A tyrosine sits on one of the helices of Primosomal protein 1 from Salmonella enterica, its broad ring surrounded by small alanines and charged side chains. This helix and a second one form most of the site addressed here by a nanobody. Every structure is computed, and each verdict on binding comes from a prediction of the interface, with nothing measured.

The target sequence is: IPCGKFAMYPAWQPDADFQRQAALWGVALREPVTAEELAAFIAYWQAEGKVFHHIQWQQKLARSVQISRSSNGGMPQRDINSVSEPDNHIPPGFRGHHHHHH

The starting nanobody is: QVQLQESGGGLVQAGGSLRLSCATSTHLSSLLAVAWFRQAPGKEREFVAVLGIRRGKTDYANSVKNRFTISRDNAKNTVYLQMNSLKPEDTAVYYCAAMERGPDDDGESLKLNWGQGTQVTVSS

Predicted complex (target, then binder):
């Protein structure tokens, strides 16, 4: 991690205890930050080119994730991988029947 | 919150072109940025392109630079991804992401929303 202020970069990661640190800042995250949430945060700020200290970047990430999840009950919007098999591992109700046939 | 609808995916042969659309439920001017990401089966979602709305800044992943172009039509509240010289490696579900200003921030917090995705398949 660079010393002082730095611009966002693709390999940036929050500290390993980020979820715990966020709670100390008043941001209670129900789930860890997802790879998708981190990638979107990095993409925006990398394009903006502004510089902040590592702690400031982490505080921005915490607030951004909290706000983004607020419309989804505190959960990430995309917590399912693209592997969609019709009948495997799907919660009850999946084949509620009108699943045709095909 | 803003809603997003992607369209334009499909099957295309290598070397071909497609244009993806991301229609937003709000004026583009109310967004900070719109981005495209993609996810191949068994892989993590990866960045493709971003358009900053106010200043029109764009950035691209190296793997798509000079082949893909992000653009917008303000009258239609739509952001596009023009994909040229497509390769089998470009096969993925493509997701639009909108980034809004957070409600109580100093103008630098993001509210992120994803679309549902559109499949792009490039055959050799």
């Amino acid at each position: 991690i660079p010393c002082g202020k730095f611009a966002m970069y693709p390999a940036w990661q929050p500290d390993a205890d980020f979820q715990r640190q966020a709670a100390l800042w008043g941001v209670a995250l129900r789930e860890p930050v997802t790879a998708e949430e981190l990638a979107a945060f990095i993409a925006y700020w990398q394009a903006e080119g502004k510089v902040f200290h590592h702690i400031q970047w982490q505080q921005k990430l915490a607030r951004s994730v909290q706000i983004s999840r607020s419309s989804n009950g505190g959960m990430p919007q995309r917590d399912i991988n693209s592997v969609s098999e019709p009948d495997n591992h799907i919660p009850p109700g999946f084949r509620g029947h009108h699943h045709h046939h095909h | 919150q803003v809603q997003l609808q992607e369209s334009g995916g499909g099957l295309v042969q290598a070397g071909g072109s497609l244009r993806l659309s991301c229609a937003t439920s709000t004026h583009l001017s109310s967004l900070l940025a719109v981005a495209w990401f993609r996810q191949a089966p068994g892989k993590e979602r990866e960045f493709v392109a971003v358009l900053g709305i106010r200043r029109g800044k764009t950035d691209y992943a190296n793997s798509v630079k000079n082949r893909f172009t992000i653009s917008r039509d303000n009258a239609k509240n739509t952001v596009y991804l023009q994909m040229n010289s497509l390769k089998p490696e470009d096969t993925a579900v493509y997701y639009c992401a909108a980034m809004e200003r957070g409600p109580d921030d100093d103008g630098e917090s993001l509210k992120l929303n994803w679309g549902q995705g559109t499949q792009v398949t490039v055959s050799s």

Residues are numbered sequentially along each chain, without an antibody numbering scheme. The tyrosine is target Tyr44, and the nanobody meets the site mainly through its CDR3 loop and framework. Each design makes one substitution in the baseline, the best sequence so far.

With M99F, the predicted association with the target improves. Both methionine and phenylalanine at this CDR3 position pack against target Ala40 and Tyr44, but the rigid ring may fit that surface better. The pose also shifts. Among other changes, binder Ser109 reaches target Arg63, while binder Glu108 loses target Trp45 and Lys50, so the benefit may not be entirely local. M99F enters the baseline.

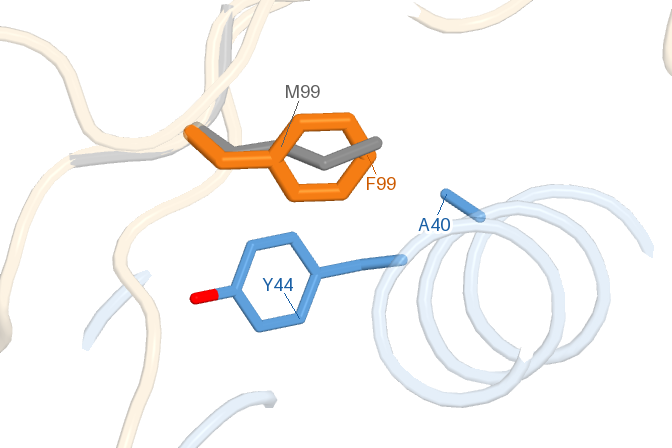
M99F beside target Ala40 and Tyr44, with the old binder laid onto the new pose, the old side chain gray, the new one orange and target residues blue. Throughout, dashed lines are the polar contacts of just the one model drawn; some don't hold up in repeat predictions, and the text doesn't count them.

When P103I is introduced, predicted binding holds steady. The CDR3 proline rests against target Ile67, whereas isoleucine finds no lasting partner. That contact appears dispensable, and the baseline is unchanged.

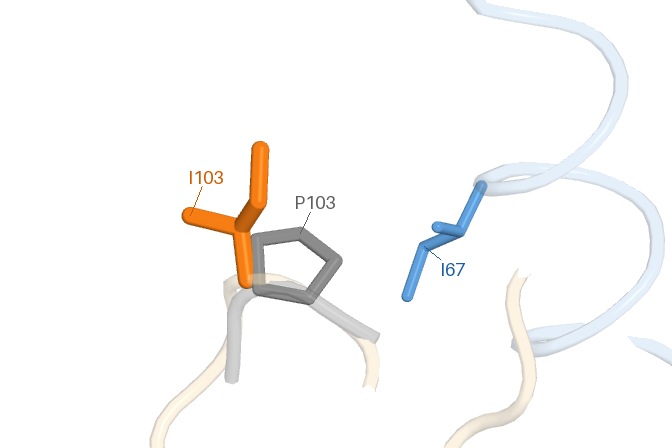
P103I with target Ile67.

The sequence containing G107R is predicted to bind about as tightly as the baseline. This CDR3 glycine only grazes target Trp45 and Lys60, and arginine makes no stable contact. Binder Glu108 recovers its salt bridge to target Lys50 while binder Ser109 leaves target Arg63, perhaps an even exchange. Glycine stays.

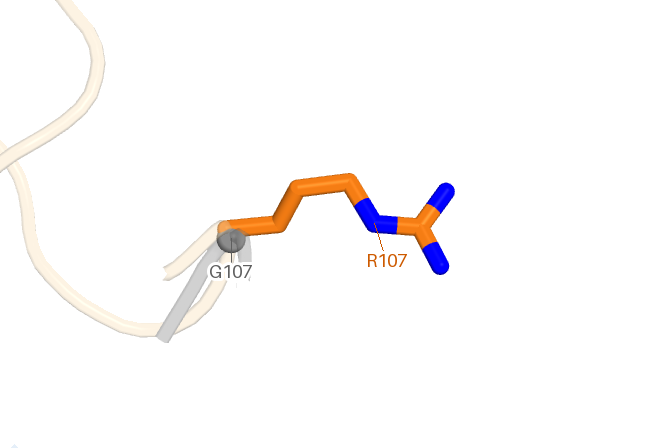
G107R, with no target residue close enough to be drawn.

Introduced into CDR3, G102S is a setback for predicted binding. Either residue merely brushes target Ile67, but the pose moves and binder Pro103 loses its contact there. Since P103I gives up that contact harmlessly, a likelier cause is that the loop needs the backbone freedom of glycine, which is retained.

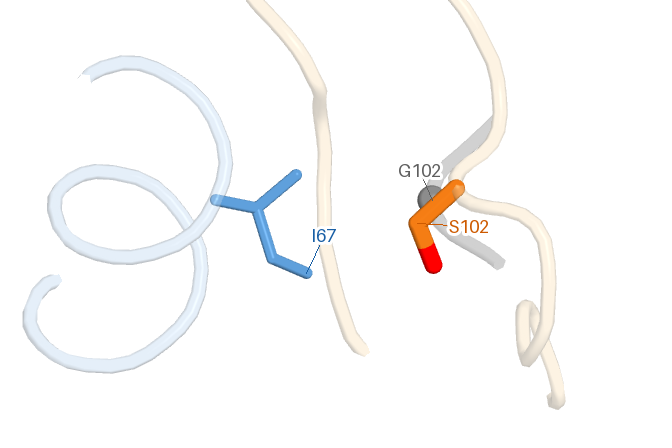
G102S near target Ile67, with the old binder laid onto the new pose.

Relative to the baseline, K111V sharply lowers predicted affinity. The CDR3 lysine lies against target Ile67 and forms a hydrogen bond with target Ser71. Valine keeps the packing but not the bond, and the pose shifts. These contacts do not settle the cause, though a short side chain branched close to the backbone may sit badly here. Lysine remains.

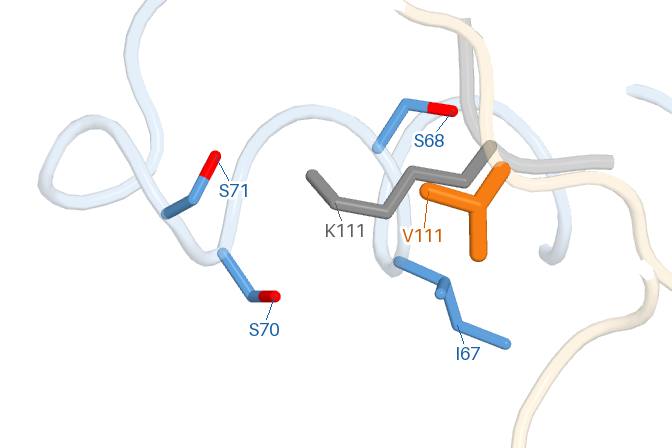
K111V with target Ile67, Ser68, Ser70 and Ser71.

With L112F, the modelled association becomes stronger. In the baseline, this CDR3 leucine packs on target Ala40 and makes a backbone hydrogen bond to target Ser68. Phenylalanine preserves both and also lies against target Glu37, Ser64 and Ser68. The larger ring probably fills a space between the two helices that leucine leaves partly empty. The baseline becomes M99F+L112F.

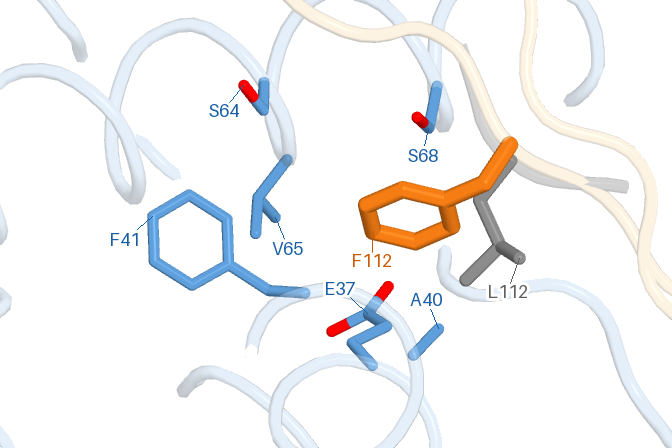
L112F among target Glu37, Ala40, Phe41, Ser64, Val65 and Ser68.

When F112R is introduced at the same position, predicted binding declines steeply. The model no longer places the binder with confidence, so no new contacts can be assigned. A flexible, charged side chain is presumably a poor replacement for the ring between the helices, even with target Glu37 nearby. Phenylalanine is kept.

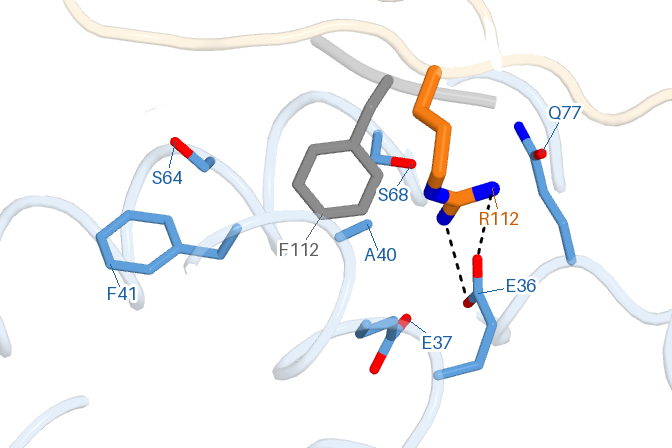
F112R with target Glu36, Glu37, Ala40, Phe41, Ser64, Ser68 and Gln77.

The sequence containing F112Y is expected to bind far more loosely. Tyrosine touches the same target residues as phenylalanine and keeps the backbone bond to target Ser68, so the contacts do not explain the loss. The added hydroxyl may be crowded, or buried without a partner. The baseline keeps Phe112.

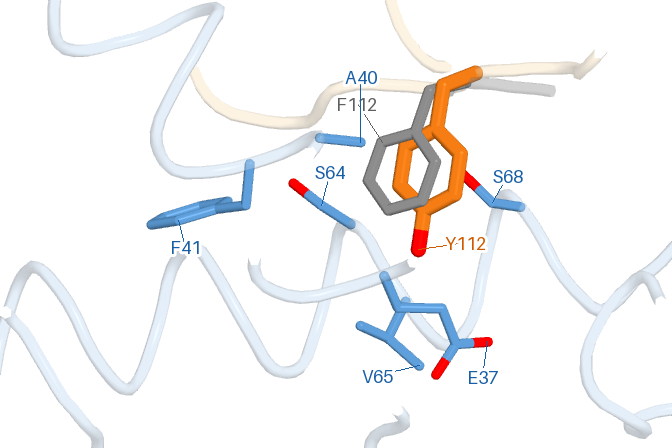
F112Y among target Glu37, Ala40, Phe41, Ser64, Val65 and Ser68.

Placed in CDR3, L110S is a step backward for predicted binding. Leucine packs on target Tyr44, with backbone hydrogen bonds to target Ser64 and Ser68. Serine keeps all but the Ser68 bond, yet offers much less nonpolar surface. Binder Glu108 gains a backbone bond to target Lys60, but binder Lys57 and Asp106 lose their links to target Ala47 and Arg63. The substitution is dropped.

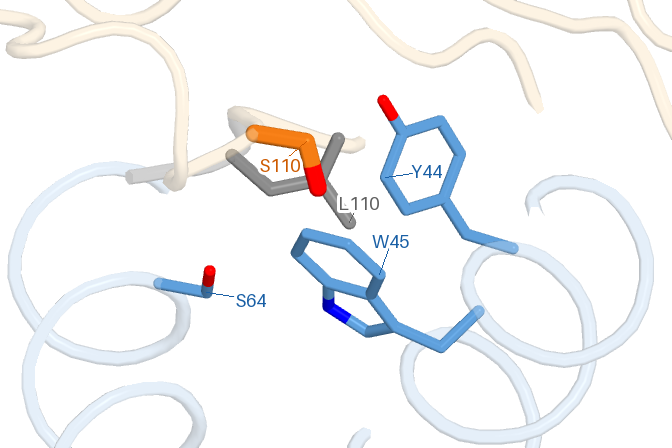
L110S with target Tyr44, Trp45 and Ser64.

Against the same baseline, L110H lowers predicted affinity. Histidine packs against target Phe41 and Ser64 as well as Tyr44, but the bond to target Ser68 and the salt bridge from binder Asp106 again disappear. A small and a large polar residue both fall short, which suggests that this position prefers a nonpolar side chain. Leucine stays.

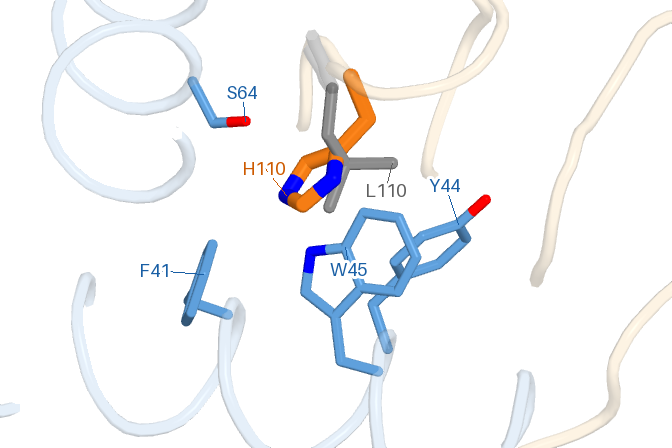
L110H with target Phe41, Tyr44, Trp45 and Ser64.

With E108A, the computed association seems to hold. The CDR3 glutamate forms a salt bridge with target Lys60, while alanine only skims target Trp45, Lys60 and Arg63. Charge pairs at a protein surface often gain little over contact with water, which may be the case here. The baseline stands.

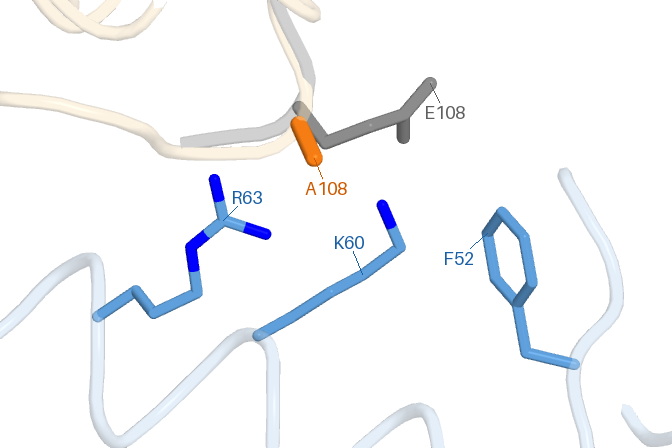
E108A with target Phe52, Lys60 and Arg63.

When F99W is introduced, predicted binding falls markedly. Tryptophan still packs on target Ala40 and Tyr44, and even adds a hydrogen bond to the Ala40 backbone. Elsewhere, however, binder Lys57, Asp106 and Gln116 lose their links to target Ala47, Arg63 and Asn81, respectively. Such scattered losses suggest that the double ring is too bulky for the surfaces to close properly. Phe99 is retained.

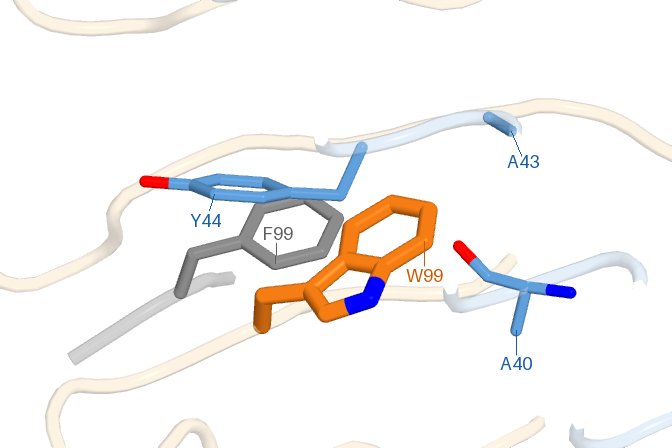
F99W beside target Ala40, Ala43 and Tyr44.

The sequence containing G102R is predicted to bind much more weakly. Arginine packs on target Ile67, which glycine hardly reaches, but the pose shifts and binder Pro103, Asp106 and Gln116 lose contacts. As with serine, a side chain here seems to disturb the loop, and the baseline keeps glycine.

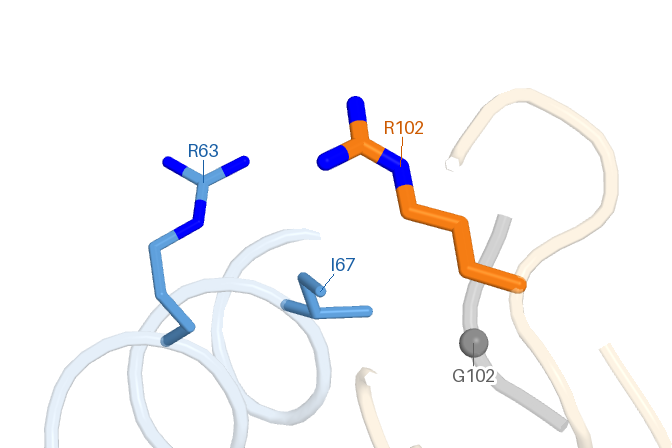
G102R with target Arg63 and Ile67.

Introduced into CDR2, R55F is a neutral change for predicted binding. Arginine pairs with target Glu48, whereas phenylalanine has no consistent contact, and binder Gln116 gains packing on target Ile80. This salt bridge, too, appears to contribute little. The substitution is not carried forward.

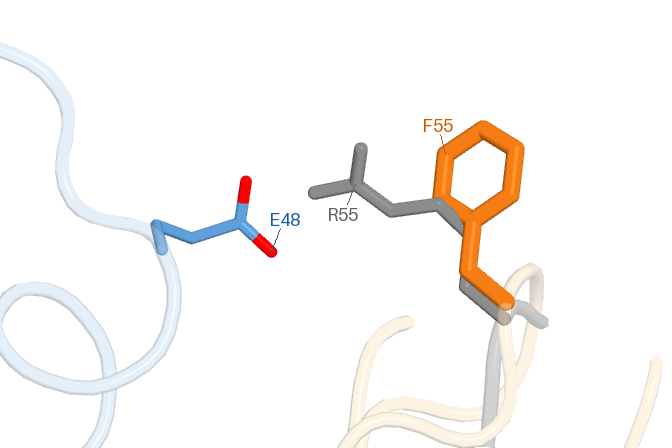
R55F with target Glu48.

Compared with the baseline, G52L raises predicted affinity. This CDR2 glycine makes no lasting contact, while leucine reaches target Tyr44 and Ala47, and binder Arg55 gains a hydrogen bond to the backbone of target Glu48. The new side chain probably fills a vacancy and extends the nonpolar cover around the tyrosine. The baseline becomes M99F+L112F+G52L.

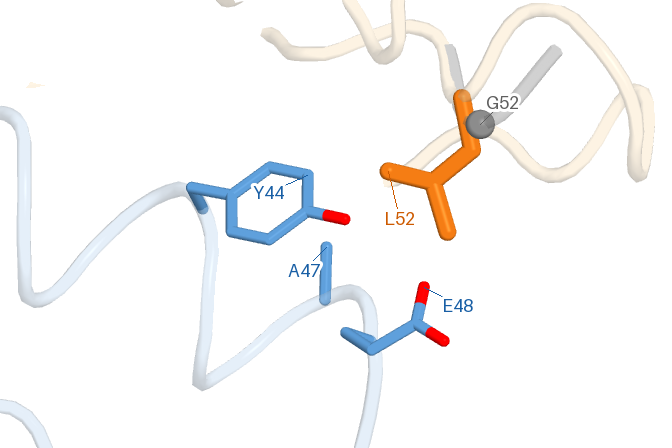
G52L with target Tyr44, Ala47 and Glu48.

With A33S, the modelled association is about the same. Alanine and serine at this CDR1 position both pack on target Tyr44, and binder Val50 gains a contact with target Ala47. The residues are close in size, which may explain why the hydroxyl is tolerated. Alanine stays.

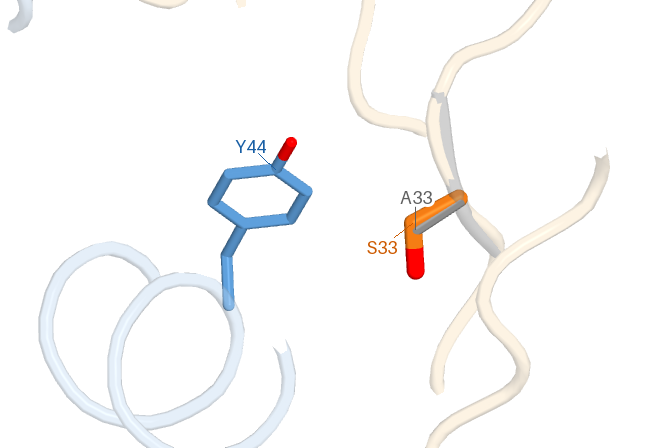
A33S beside target Tyr44.

When K111L is introduced, predicted binding remains level. Leucine gives up the lysine's hydrogen bonds to target Ser71 and the target Ile67 backbone, but packs on both Ile67 and Ser68. Neither the charge nor these bonds appear essential, so the loss with valine, on an earlier baseline, more plausibly reflects its shortness or branching. The baseline keeps lysine.

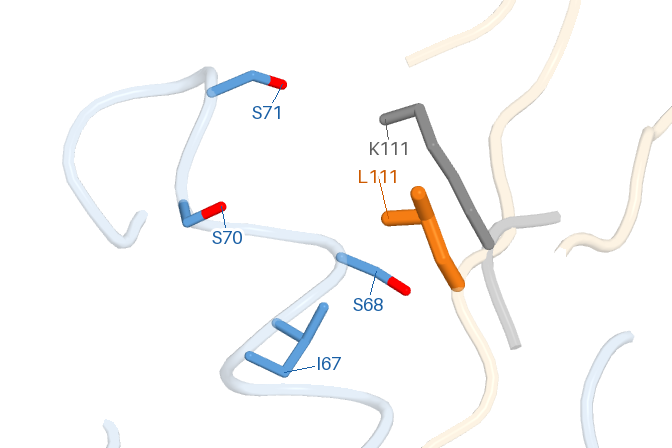
K111L with target Ile67, Ser68, Ser70 and Ser71.

The sequence containing P103S is expected to bind with unchanged tightness. Serine makes only a glancing contact with target Ile67, where proline packs. Together with P103I, this suggests a permissive position, in contrast to binder Gly102 next door. Proline remains.

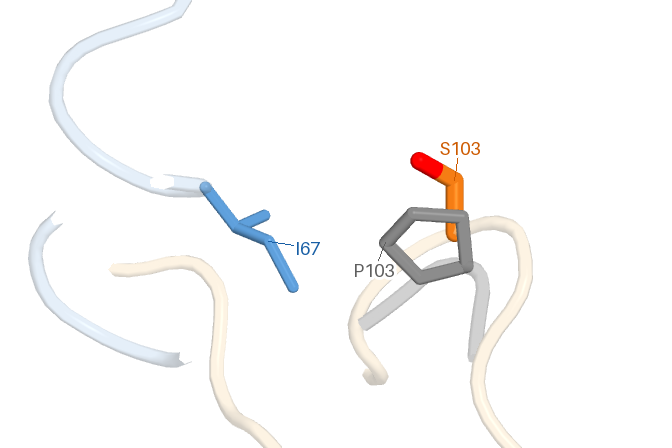
P103S with target Ile67.

In the current baseline, F99Y is neutral for predicted binding. Tyrosine retains the packing on target Ala40 and Tyr44 and adds a hydrogen bond to the Ala40 backbone, with no net gain. A hydroxyl is thus tolerated here, unlike at binder position 112, perhaps because it finds a partner. Phenylalanine stays.

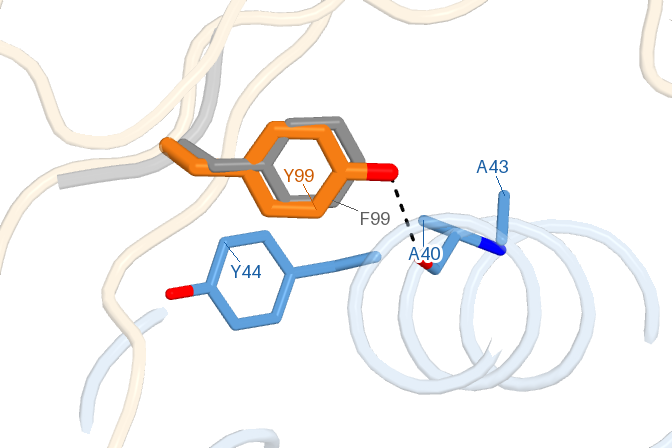
F99Y beside target Ala40, Ala43 and Tyr44.

The best design overall is M99F+L112F+G52L, which has a confidently modelled interface and is predicted to bind far better than the starting nanobody.

Its sequence is: QVQLQESGGGLVQAGGSLRLSCATSTHLSSLLAVAWFRQAPGKEREFVAVLLIRRGKTDYANSVKNRFTISRDNAKNTVYLQMNSLKPEDTAVYYCAAFERGPDDDGESLKFNWGQGTQVTVSS

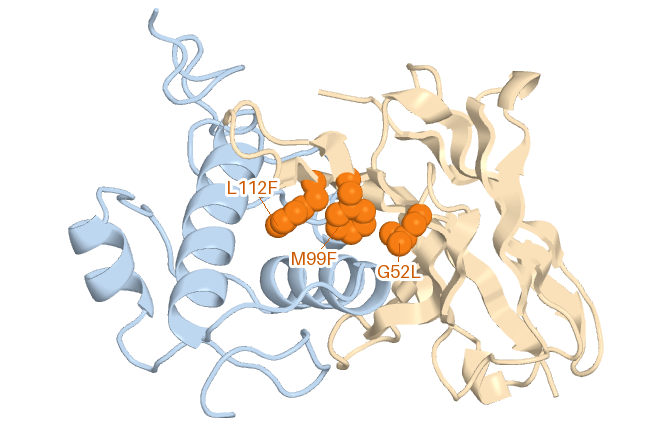
The whole final complex, with the target pale blue, the binder pale orange and the side chains that differ from the start as orange spheres.

For this target, the predictions favor well-fitted nonpolar packing around its Tyr44 and Ala40 and between its two helices. On the binder, that means a single aromatic ring at 99, phenylalanine at 112, and leucine at 52 and 110. Position 111 is best served by a side chain long enough to lie along target Ile67, either lysine or leucine, and position 102 by glycine. Binder framework residues Phe37, Arg45, Phe47 and Trp114 also contact the site, though their contributions are untested.

The predictions disfavor tryptophan at binder position 99, tyrosine or arginine at 112, serine or histidine at 110, valine at 111, and serine or arginine at 102. Positions 33, 55, 103, 107 and 108 tolerate the substitutions tried, and the salt bridges to target Glu48 and Lys60 each appear expendable. A side chain that fills available space without crowding its neighbors is a better prospect here than one that merely adds a hydrogen bond or a charge.